Designing a minibinder against dual specificity protein phosphatase 19

The target is dual specificity protein phosphatase 19 from Polyneoptera: MSFLEKIIARKSLLHSCETTVTTISGHSYKEKILEDGTMVMTQPQFGASPGYVVDTKPDFQMALVLPGLYMGSQDVIQDADLLQKHSVTHILSLGVKPIIMDETLTHMYIQLLDLPESNLVSNLDQCFAFIDSAIQTGGCVFVHCNAGISRSASVVIAYLMKKQGMSYQQAFLYLKERRTMINPNPGFAQQLKDYEKMLKTLDGE

The starting binder is: RRVRAIRIDRSGNFPTYVLTSDDDAPLREAKQLIQLARQMEATPEEAAEQRREAARYLDEAGVDYVINDRPR

Predicted complex (target, then binder):
């Protein structure tokens, strides 16, 4: 029985409860879903903000990482003119699988949940092969996930480490300069640091 | 419709995005699943599977998330 099936079977037995949400700065607030499905903030903390806002603004940034390699959010996929302007031929999708209307685009999807325990490193070789294939054939690859913050950033950082000889810190700062919102989840950051050690061993450092 | 995001994490200074109407039902459902998964946590193994299923649902719904559940 799947987790969703277990939830549905027991939904009538569950009770309303408070949830604590913690921001990146370490501040926390509490909220509660009422029986009618509405959300109320039950305890604001430092900053005294309700801690939520309706965000309808898409992110169309195509961050140029290397010649033939861009990254960003899935919103870019919705803009065929933008993809065409940048001569995109290949799309690497991590964790989300958007509908791609242009059948001439080569599309690779990797199932990768944005959770600290997800295995990033086991996916890297196939991601690198796809990126290399696009660049070596004179094409251009767009690498994305949902928001272009964690999953796609982590793969691109690993690519820079492996293919450009950068340390983890060098690759992170290089990419951060080009897309300021990148922030690999803590588990991916640790896997990338471990990956750096593995690469140094192979190079005989 | 534009991308909406729910951020439940201590690693960023992001607002939590919450459904405000029935037209935003996918976001409300995803948030309810995350909260129910936390409420139903029974063992470390069950909690991990609950988080994976919630994350799959959020990915399918196009909802952004940040789940960082450890120091421990």
């Amino acid at each position: 029985m799947s987790f969703l099936e277990k939830i549905i079977a027991r939904k009538s037995l569950l009770h309303s409860c408070e949830t604590t949400v913690t921001t990146i700065s370490g501040h926390s607030y509490k909220e509660k879903i009422l029986e009618d499905g509405t959300m109320v903030m039950t305890q604001p903390q430092f900053g005294a903000s309700p801690g939520y806002v309706v965000d309808t603004k898409p992110d169309f940034q195509m961050a140029l990482v290397l010649p033939g390699l861009y990254m960003g959010s899935q919103d870019v996929i919705q803009d065929a003119d933008l993809l065409q302007k940048h001569s995109v031929t290949h799309i690497l999708s991590l964790g989300v699988k958007p509908i791609i209307m242009d059948e001439t685009l080569t599309h690779m999807y990797i199932q990768l949940l944005d959770l600290p325990e997800s295995n990033l490193v086991s996916n890297l070789d196939q991601c690198f092969a796809f990126i290399d294939s696009a660049i070596q054939t004179g094409g251009c690859v767009f690498v994305h996930c949902n928001a272009g913050i964690s999953r796609s950033a982590s793969v691109v950082i690993a690519y820079l480490m492996k293919k450009q000889g950068m340390s983890y810190q060098q690759a992170f700062l290089y990419l951060k300069e080009r897309r300021t919102m990148i922030n690999p989840n803590p588990g991916f950051a640790q896997q990338l640091k471990d990956y750096e050690k593995m690469l140094k061993t192979l190079d005989g450092e | 419709r534009r991308v909406r995001a729910i951020r439940i994490d201590r690693s960023g200074n992001f607002p939590t995005y919450v459904l405000t109407s029935d037209d935003d039902a996918p976001l409300r459902e995803a948030k309810q699943l995350i909260q129910l998964a936390r409420q139903m946590e029974a063992t470390p193994e069950e909690a991990a599977e609950q988080r994976r299923e919630a994350a799959r649902y959020l990915d399918e719904a196009g909802v952004d998330y940040v789940i960082n559940d450890r120091p421990r």

All structures and outcomes here are computed, with each swap's effect inferred from predictions rather than measured.

The first mutant changes the binder's Val3 to Arg, Val18 to Thr and Glu53 to Asp. Val18 rests against target Tyr52, while Val3 and Glu53 only graze target Asp55 and Leu4, respectively. Do these swaps compromise binding?

No, predicted binding is about the same, and the starting binder remains the working design. In a shifted pose, Arg3 forms salt bridges with target Asp55 and Asp75, and Thr18 meets target Thr22. The added contacts bring no clear gain, perhaps because pairing polar groups also means stripping them of water.

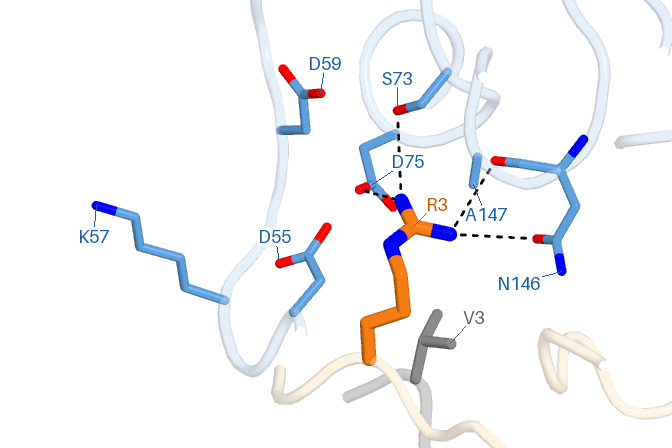
Val3 to Arg near target Asp55, Asp75 and Asn146, with the old side chain gray, the new one orange and target residues blue. These views use one predicted model apiece and draw its polar contacts as dashes; some don't hold up in repeat predictions, and the text doesn't count them.

In the binder's second helix, Gln50 touches target Phe3, Ala55 nestles against target Leu113 and Leu115, and Asp59 pairs with target Arg151. Does swapping Gln50 to Met, Ala55 to Arg and Asp59 to Ser leave binding unchanged?

No, predicted binding goes down, and the swaps are dropped. No reliable pose emerges. Serine gives up a salt bridge and arginine brings bulk and charge to two leucines, so either could be responsible.

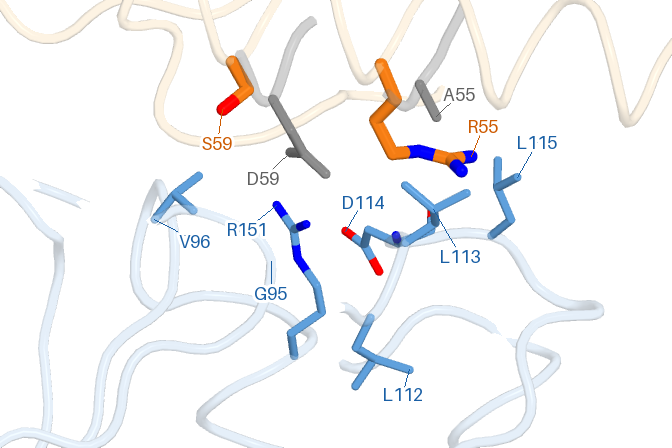
Asp59 to Ser and Ala55 to Arg, laid onto the earlier pose beside target Leu113, Leu115 and Arg151.

Another mutant takes binder Ala55 to Ile, Arg56 to Lys and Tyr65 to Pro. Ala55 and Arg56 both contact target Leu113, and Tyr65, in the third strand, hydrogen bonds to the target's Arg151 and Asp114 backbone. Does this weaken or strengthen the grip?

It weakens the predicted grip, and the binder's placement becomes uncertain. Proline removes the tyrosine's hydrogen bonds and fits strands poorly, which is a plausible cause, though isoleucine may also crowd the target's leucines.

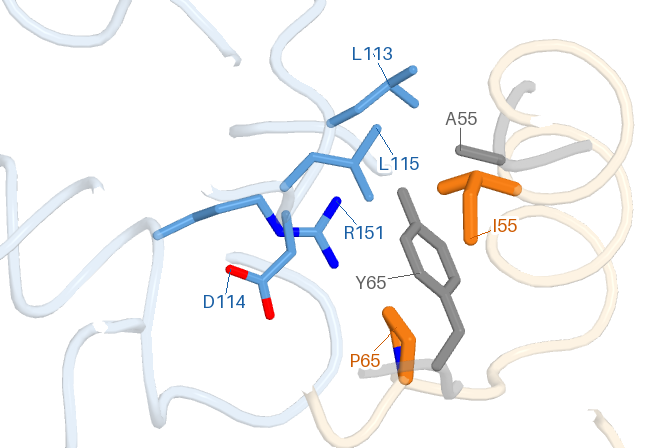
Tyr65 to Pro and Ala55 to Ile, with target Leu113, Asp114, Leu115 and Arg151.

The binder's Ala37, in the first helix, lies against target Phe3, whereas its Phe14 and Tyr57 have no steady partner. Does changing Phe14 to Met, Ala37 to Asn and Tyr57 to Met compromise binding?

No, computed binding stays about level, and the working design is unchanged. As the pose shifts, Met14 reaches target Cys17 and Glu18, and backbone hydrogen bonds form with target Thr20 and Thr22. Binder positions 37 and 50 let go of target Phe3, however, so gains and losses may cancel.

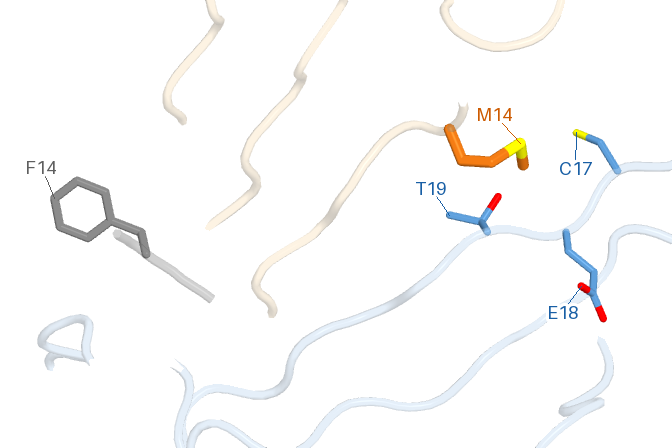
Phe14 to Met near target Cys17, Glu18 and Thr19, with the old binder laid onto the new pose.

Binder Val3 to Arg and Glu53 to Asp return, now with Asp64 to Gln. Val3 and Glu53 make only glancing contacts, while Asp64, in the third strand, leans on target Asn146. Is binding left unchanged?

No, predicted binding goes up, and this mutant becomes the working design. The pose shifts, Gln64 hydrogen bonds to target Asn146, Asp53 meets target Phe3, and Arg3 finds no steady partner. A longer, neutral side chain at 64 may suit this spot, but the first mutant also differed at position 18, so glutamine's share is not isolated.

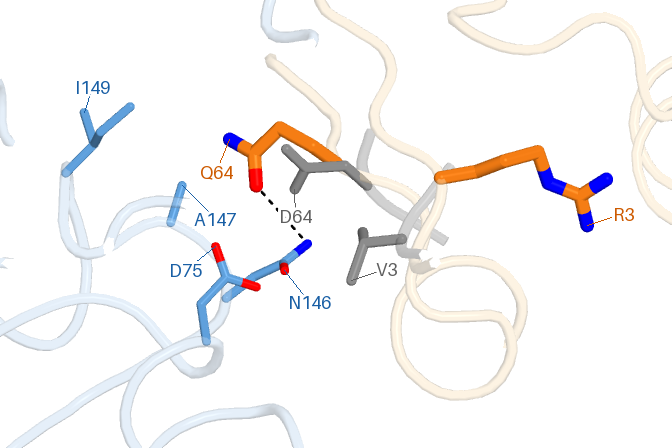
Val3 to Arg and Asp64 to Gln, with target Asp75, Asn146 and Ala147.

Now binder Arg56 goes to His, Asp59 to Glu and Tyr65 to Trp. Arg56 only brushes target Gln111 and Leu113, but Asp59 and Tyr65 both hold target Arg151. Is the grip weaker or stronger?

It is predicted to be far weaker, with no dependable pose. Glutamate keeps the charge and tryptophan the aromatic character, yet both are larger and the hydroxyl is gone. The site around target Arg151 may demand exact geometry.

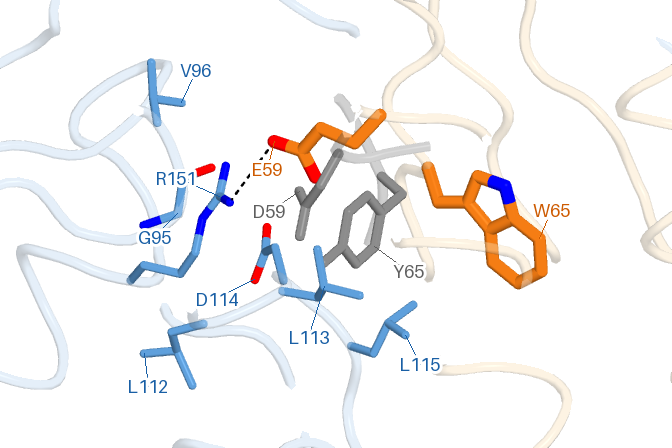
Asp59 to Glu and Tyr65 to Trp beside target Val96, Asp114 and Arg151.

Along the binder's third strand, Tyr65 bonds to target Asp114 and Arg151, Asn68 contacts target Pro186, and Asp69 skims target Pro116. Does swapping Tyr65 to Phe, Asn68 to Leu and Asp69 to Gly compromise binding?

Yes, modelled binding suffers greatly, and the binder cannot be placed with confidence. Phenylalanine lacks only tyrosine's hydroxyl, which suggests that this group matters. Still, Tyr65 has never changed alone, and glycine could loosen the strand.

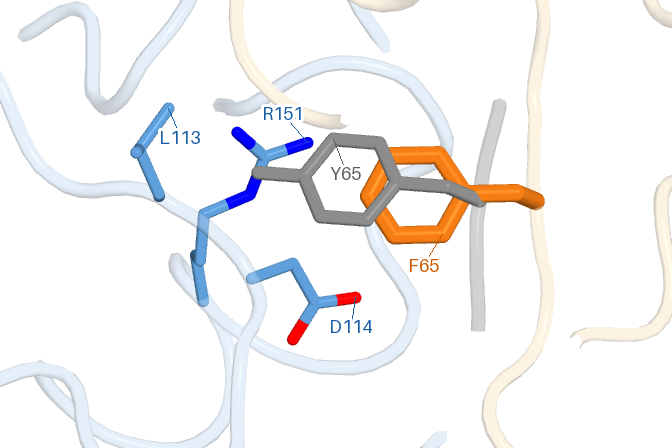
Tyr65 to Phe, with target Leu113, Asp114 and Arg151.

The next mutant changes binder Phe14 to Thr, Val18 to Thr and Met40 to Ile. Phe14 has no lasting contact, Val18 sits on target Tyr52, and Met40, in the loop between the helices, hardly reaches target Ile7 and Arg10. Does binding stay the same?

No, predicted binding rises sharply, and all three swaps enter the working design. Ile40 settles against target Ile7, Arg10 and Leu14, Thr18 stays on target Tyr52, and Thr14 grazes target Glu18 and Thr20. The shifted pose also joins the backbones of binder Arg3 and Leu19 to those of target Thr56 and Ile24. Branched isoleucine plausibly fits the target helix's greasy face better than flexible methionine, though the threonines may contribute.

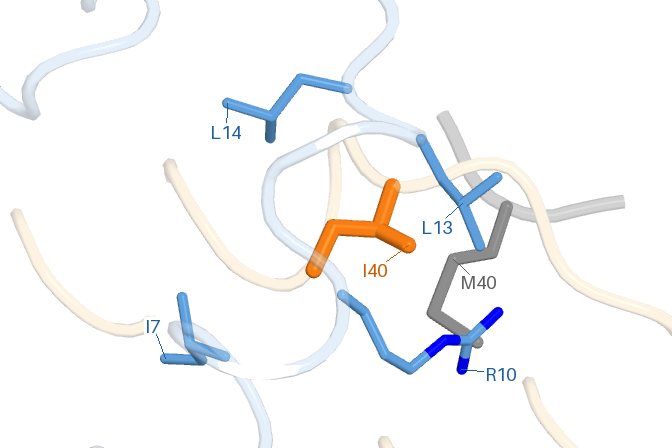
Met40 to Ile among target Ile7, Arg10, Leu13 and Leu14.

In the binder's loops, Asn13 has no steady partner and Thr20 rests on target Val54 and Thr56. Does swapping Asn13 to Asp and Thr20 to Ser weaken or strengthen the grip?

It strengthens the computed grip, and both swaps are carried forward. Asp13 remains unpartnered and Ser20 touches the target only lightly, so their own contacts do not explain the gain. Binder Arg2 and Asp22 acquire hydrogen bonds to target Thr56 and Thr23, respectively, perhaps because the smaller serine lets the chain settle closer.

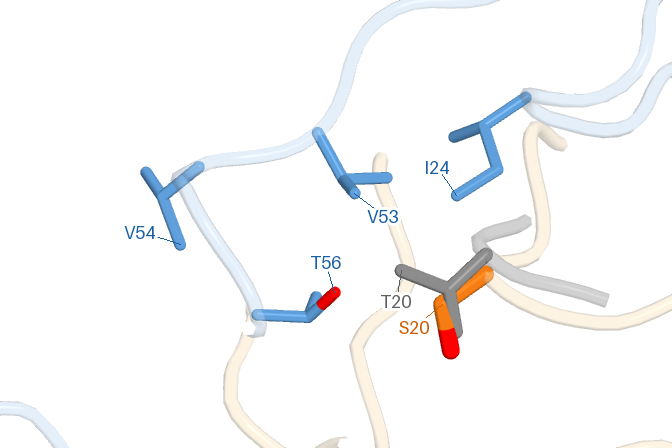
Thr20 to Ser near target Ile24, Val53, Val54 and Thr56.

Binder Ser21 goes to Asp and Gly62 to Ser. Ser21 brushes target Thr23, and Gly62, in the loop before the third strand, hydrogen bonds through its backbone to target Asn146. Is binding compromised?

Yes, severely in the prediction, which offers no trustworthy pose. Glycine allows backbone angles that other residues resist, so serine may distort this loop. The new charge at 21 is another candidate.

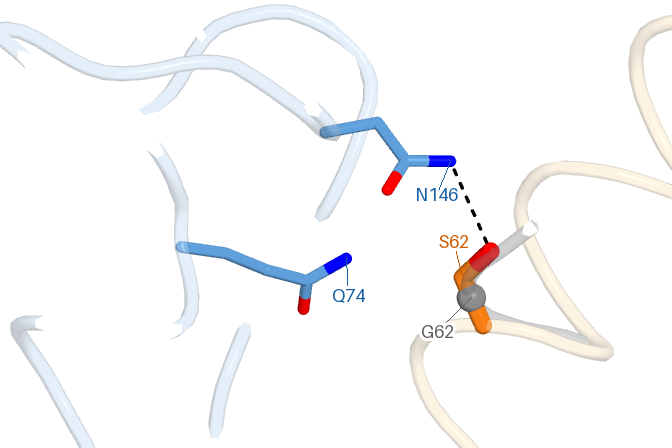
Gly62 to Ser beside target Gln74 and Asn146.

Binder Gly62 to Ser now comes with Glu46 to Leu and Arg72 to Gln. Gly62 bonds to target Asn146, Glu46 in the second helix forms a salt bridge with target Arg10, and Arg72 has no regular contact. Do the swaps leave binding unchanged?

No, expected binding falls steeply, and the pose is unresolved. Leucine cannot replace the salt bridge, and the suspected strain at position 62 would apply here too.

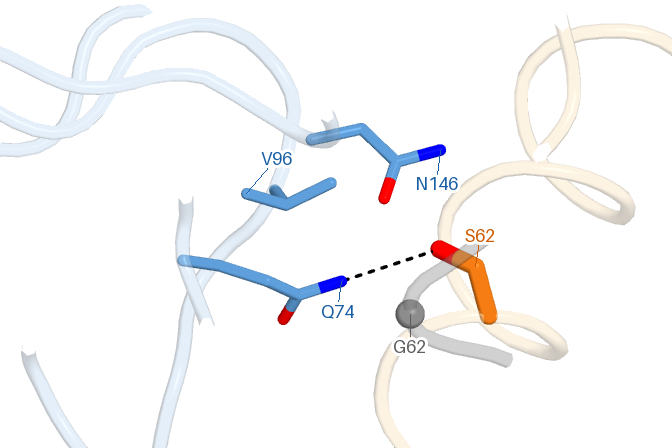
Gly62 to Ser, with target Gln74, Val96 and Asn146.

The binder's Ser21 skims target Thr23, its Gln32 lies on target Met39, and its Glu46 pairs with target Arg10. Does changing Ser21 to Asp, Gln32 to Arg and Glu46 to Leu loosen or tighten the grip?

It loosens the predicted grip greatly, leaving no credible pose. Gly62 is intact, so these swaps do harm without it changing. Losing the acid opposite target Arg10 is a reasonable explanation, but the other two swaps cannot be cleared.

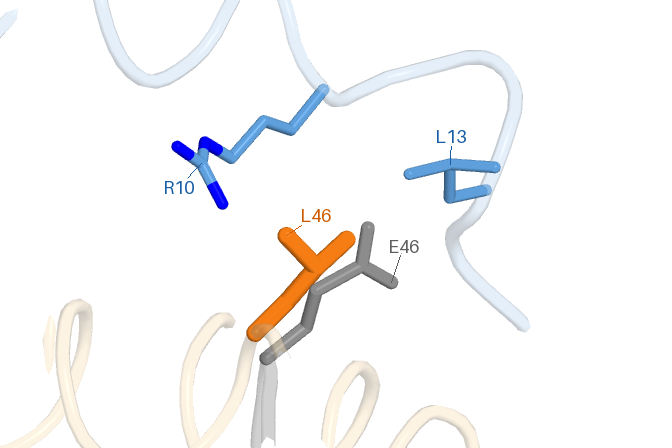
Glu46 to Leu near target Arg10 and Leu13.

This mutant takes binder Arg1 to Ile, Thr18 to Ile and Glu49 to Tyr. Arg1 grazes target Pro58, Thr18 in the second strand fits among target Thr22, Gly51, Tyr52 and Val53, and Glu49 forms a salt bridge with target Lys6. Does it compromise binding?

Yes, computed binding is far poorer, and no pose is convincing. Tyrosine forfeits the charge pair, and isoleucine may be too large for a site that has accepted valine and threonine.

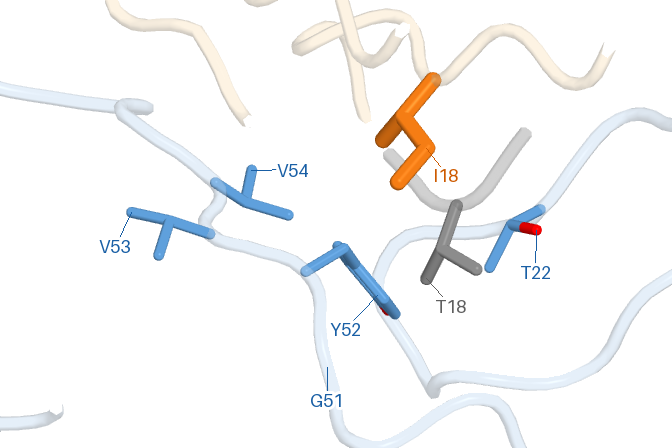
Thr18 to Ile among target Thr22, Gly51, Tyr52 and Val53.

Binder Gln32 contacts target Met39, Gly62 bonds to target Asn146, and Asp69 now lacks a steady partner. Is binding unchanged by Gln32 to Arg, Gly62 to Ser and Asp69 to Ala?

No, predicted binding drops a long way. Arg32 only brushes target Thr19, Glu31 and Ile33, and Ser62 lacks the bond to target Asn146. In the shifted pose, binder Arg4 gains salt bridges to target Asp55 and Asp75, but binder Arg2 and Arg3 lose their hydrogen bonds to target Thr56. The new charge pairs apparently cannot make up for the disturbed fit.

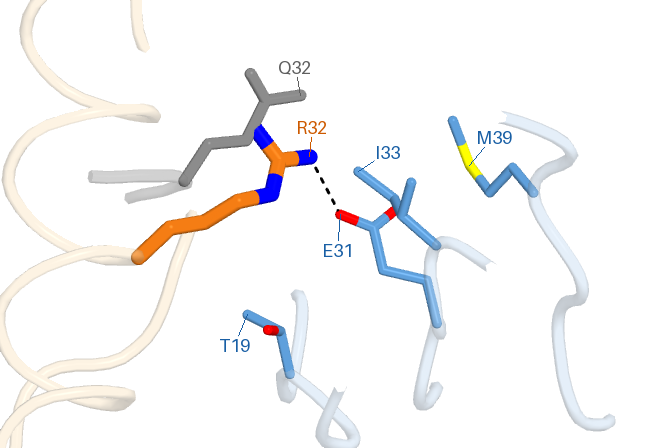
Gln32 to Arg, with target Thr19, Glu31, Ile33 and Met39.

Binder Gly62, the partner of target Asn146, goes to Ser again, accompanied only by Arg72 to Gln at the unengaged chain end. Does the pair weaken or strengthen the grip?

It weakens the modelled grip drastically, and the pose is again in doubt. Since Arg72 holds nothing steadily and every mutant carrying Ser62 fares far worse, losing the glycine is the likeliest cause.

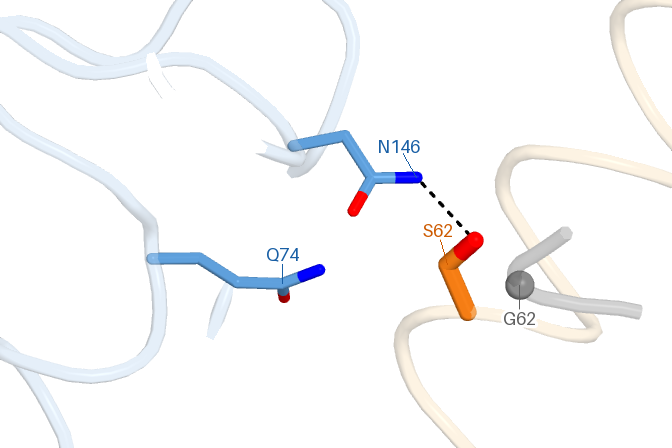
Gly62 to Ser next to target Gln74 and Asn146.

The binder's Arg2 hydrogen bonds to target Thr56, its Ile34 rests on target Phe3, and its Arg56 skims target Gln111 and Leu113. Does swapping Arg2 to Met, Ile34 to Leu and Arg56 to Tyr compromise binding?

Yes, predicted binding declines. Leu34 still meets target Phe3 and Tyr56 lies against target Gln111, while Met2 touches target Thr56 without a hydrogen bond. That missing bond may matter, although contacts also rearrange elsewhere.

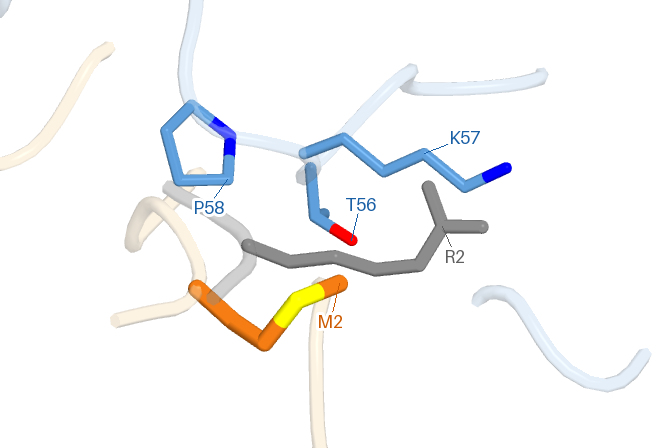
Arg2 to Met beside target Thr56, Lys57 and Pro58.

Neither Ala25, in the binder's first helix, nor Asp69, in its third strand, keeps steady contact with the target. Do Ala25 to Pro and Asp69 to Ala leave binding unchanged?

No, computed binding goes down heavily, and the working design stands. Neither new residue engages the target, so direct contacts do not explain the loss. Binder Asp22 does lose its hydrogen bond to target Thr23, possibly because proline reshapes the nearby loop. Yet every mutant that replaces Asp69 also fares far worse, so the cause stays open.

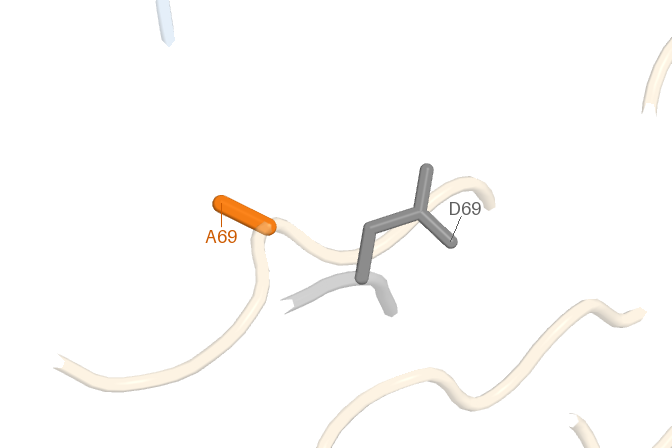
Asp69 to Ala, with no target residue close enough to be drawn.

The best design overall is the working design that carries Val3 to Arg, Asn13 to Asp, Phe14 to Thr, Val18 to Thr, Thr20 to Ser, Met40 to Ile, Glu53 to Asp and Asp64 to Gln. It is predicted to bind far better than the start, with a confidently modelled interface.

Its sequence is: RRRRAIRIDRSGDTPTYTLSSDDDAPLREAKQLIQLARQIEATPEEAAEQRRDAARYLDEAGVQYVINDRPR

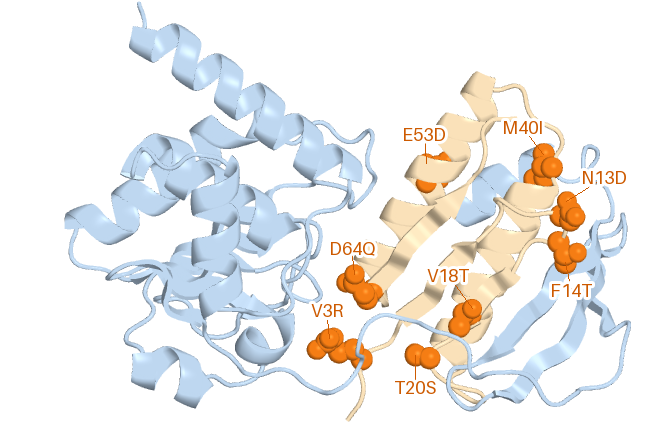
The whole final complex, with the target pale blue, the binder pale orange and side chains that differ from the start as orange spheres.

The predictions favor a binder that covers two hydrophobic patches. Its Leu33, Ile34, Leu36, Ala37 and Ile40 meet the target helix bearing Phe3, Ile7 and Leu14, while its small Ala55 and its Ile67 cover the region of target Leu113 and Leu115. Binder residues 15 to 19 pair backbones with target Thr20, Thr22 and Ile24, with a compact threonine at 18 and a small serine following at 20.

The favored polar partners are binder Asp59 and Tyr65 for target Arg151, acids at binder 46, 49 and 53 for target Arg10 and Lys6, and arginines at binder 2 and 3 near target Thr56. Beside target Asn146 and Ala147, the predictions prefer glycine at binder 62 and glutamine at 64. Although the swaps always come in groups, the results argue against adding a side chain at 62, replacing Tyr65, removing the salt-bridging acids, enlarging positions 18 or 55, or assuming that residues without target contacts are free to change.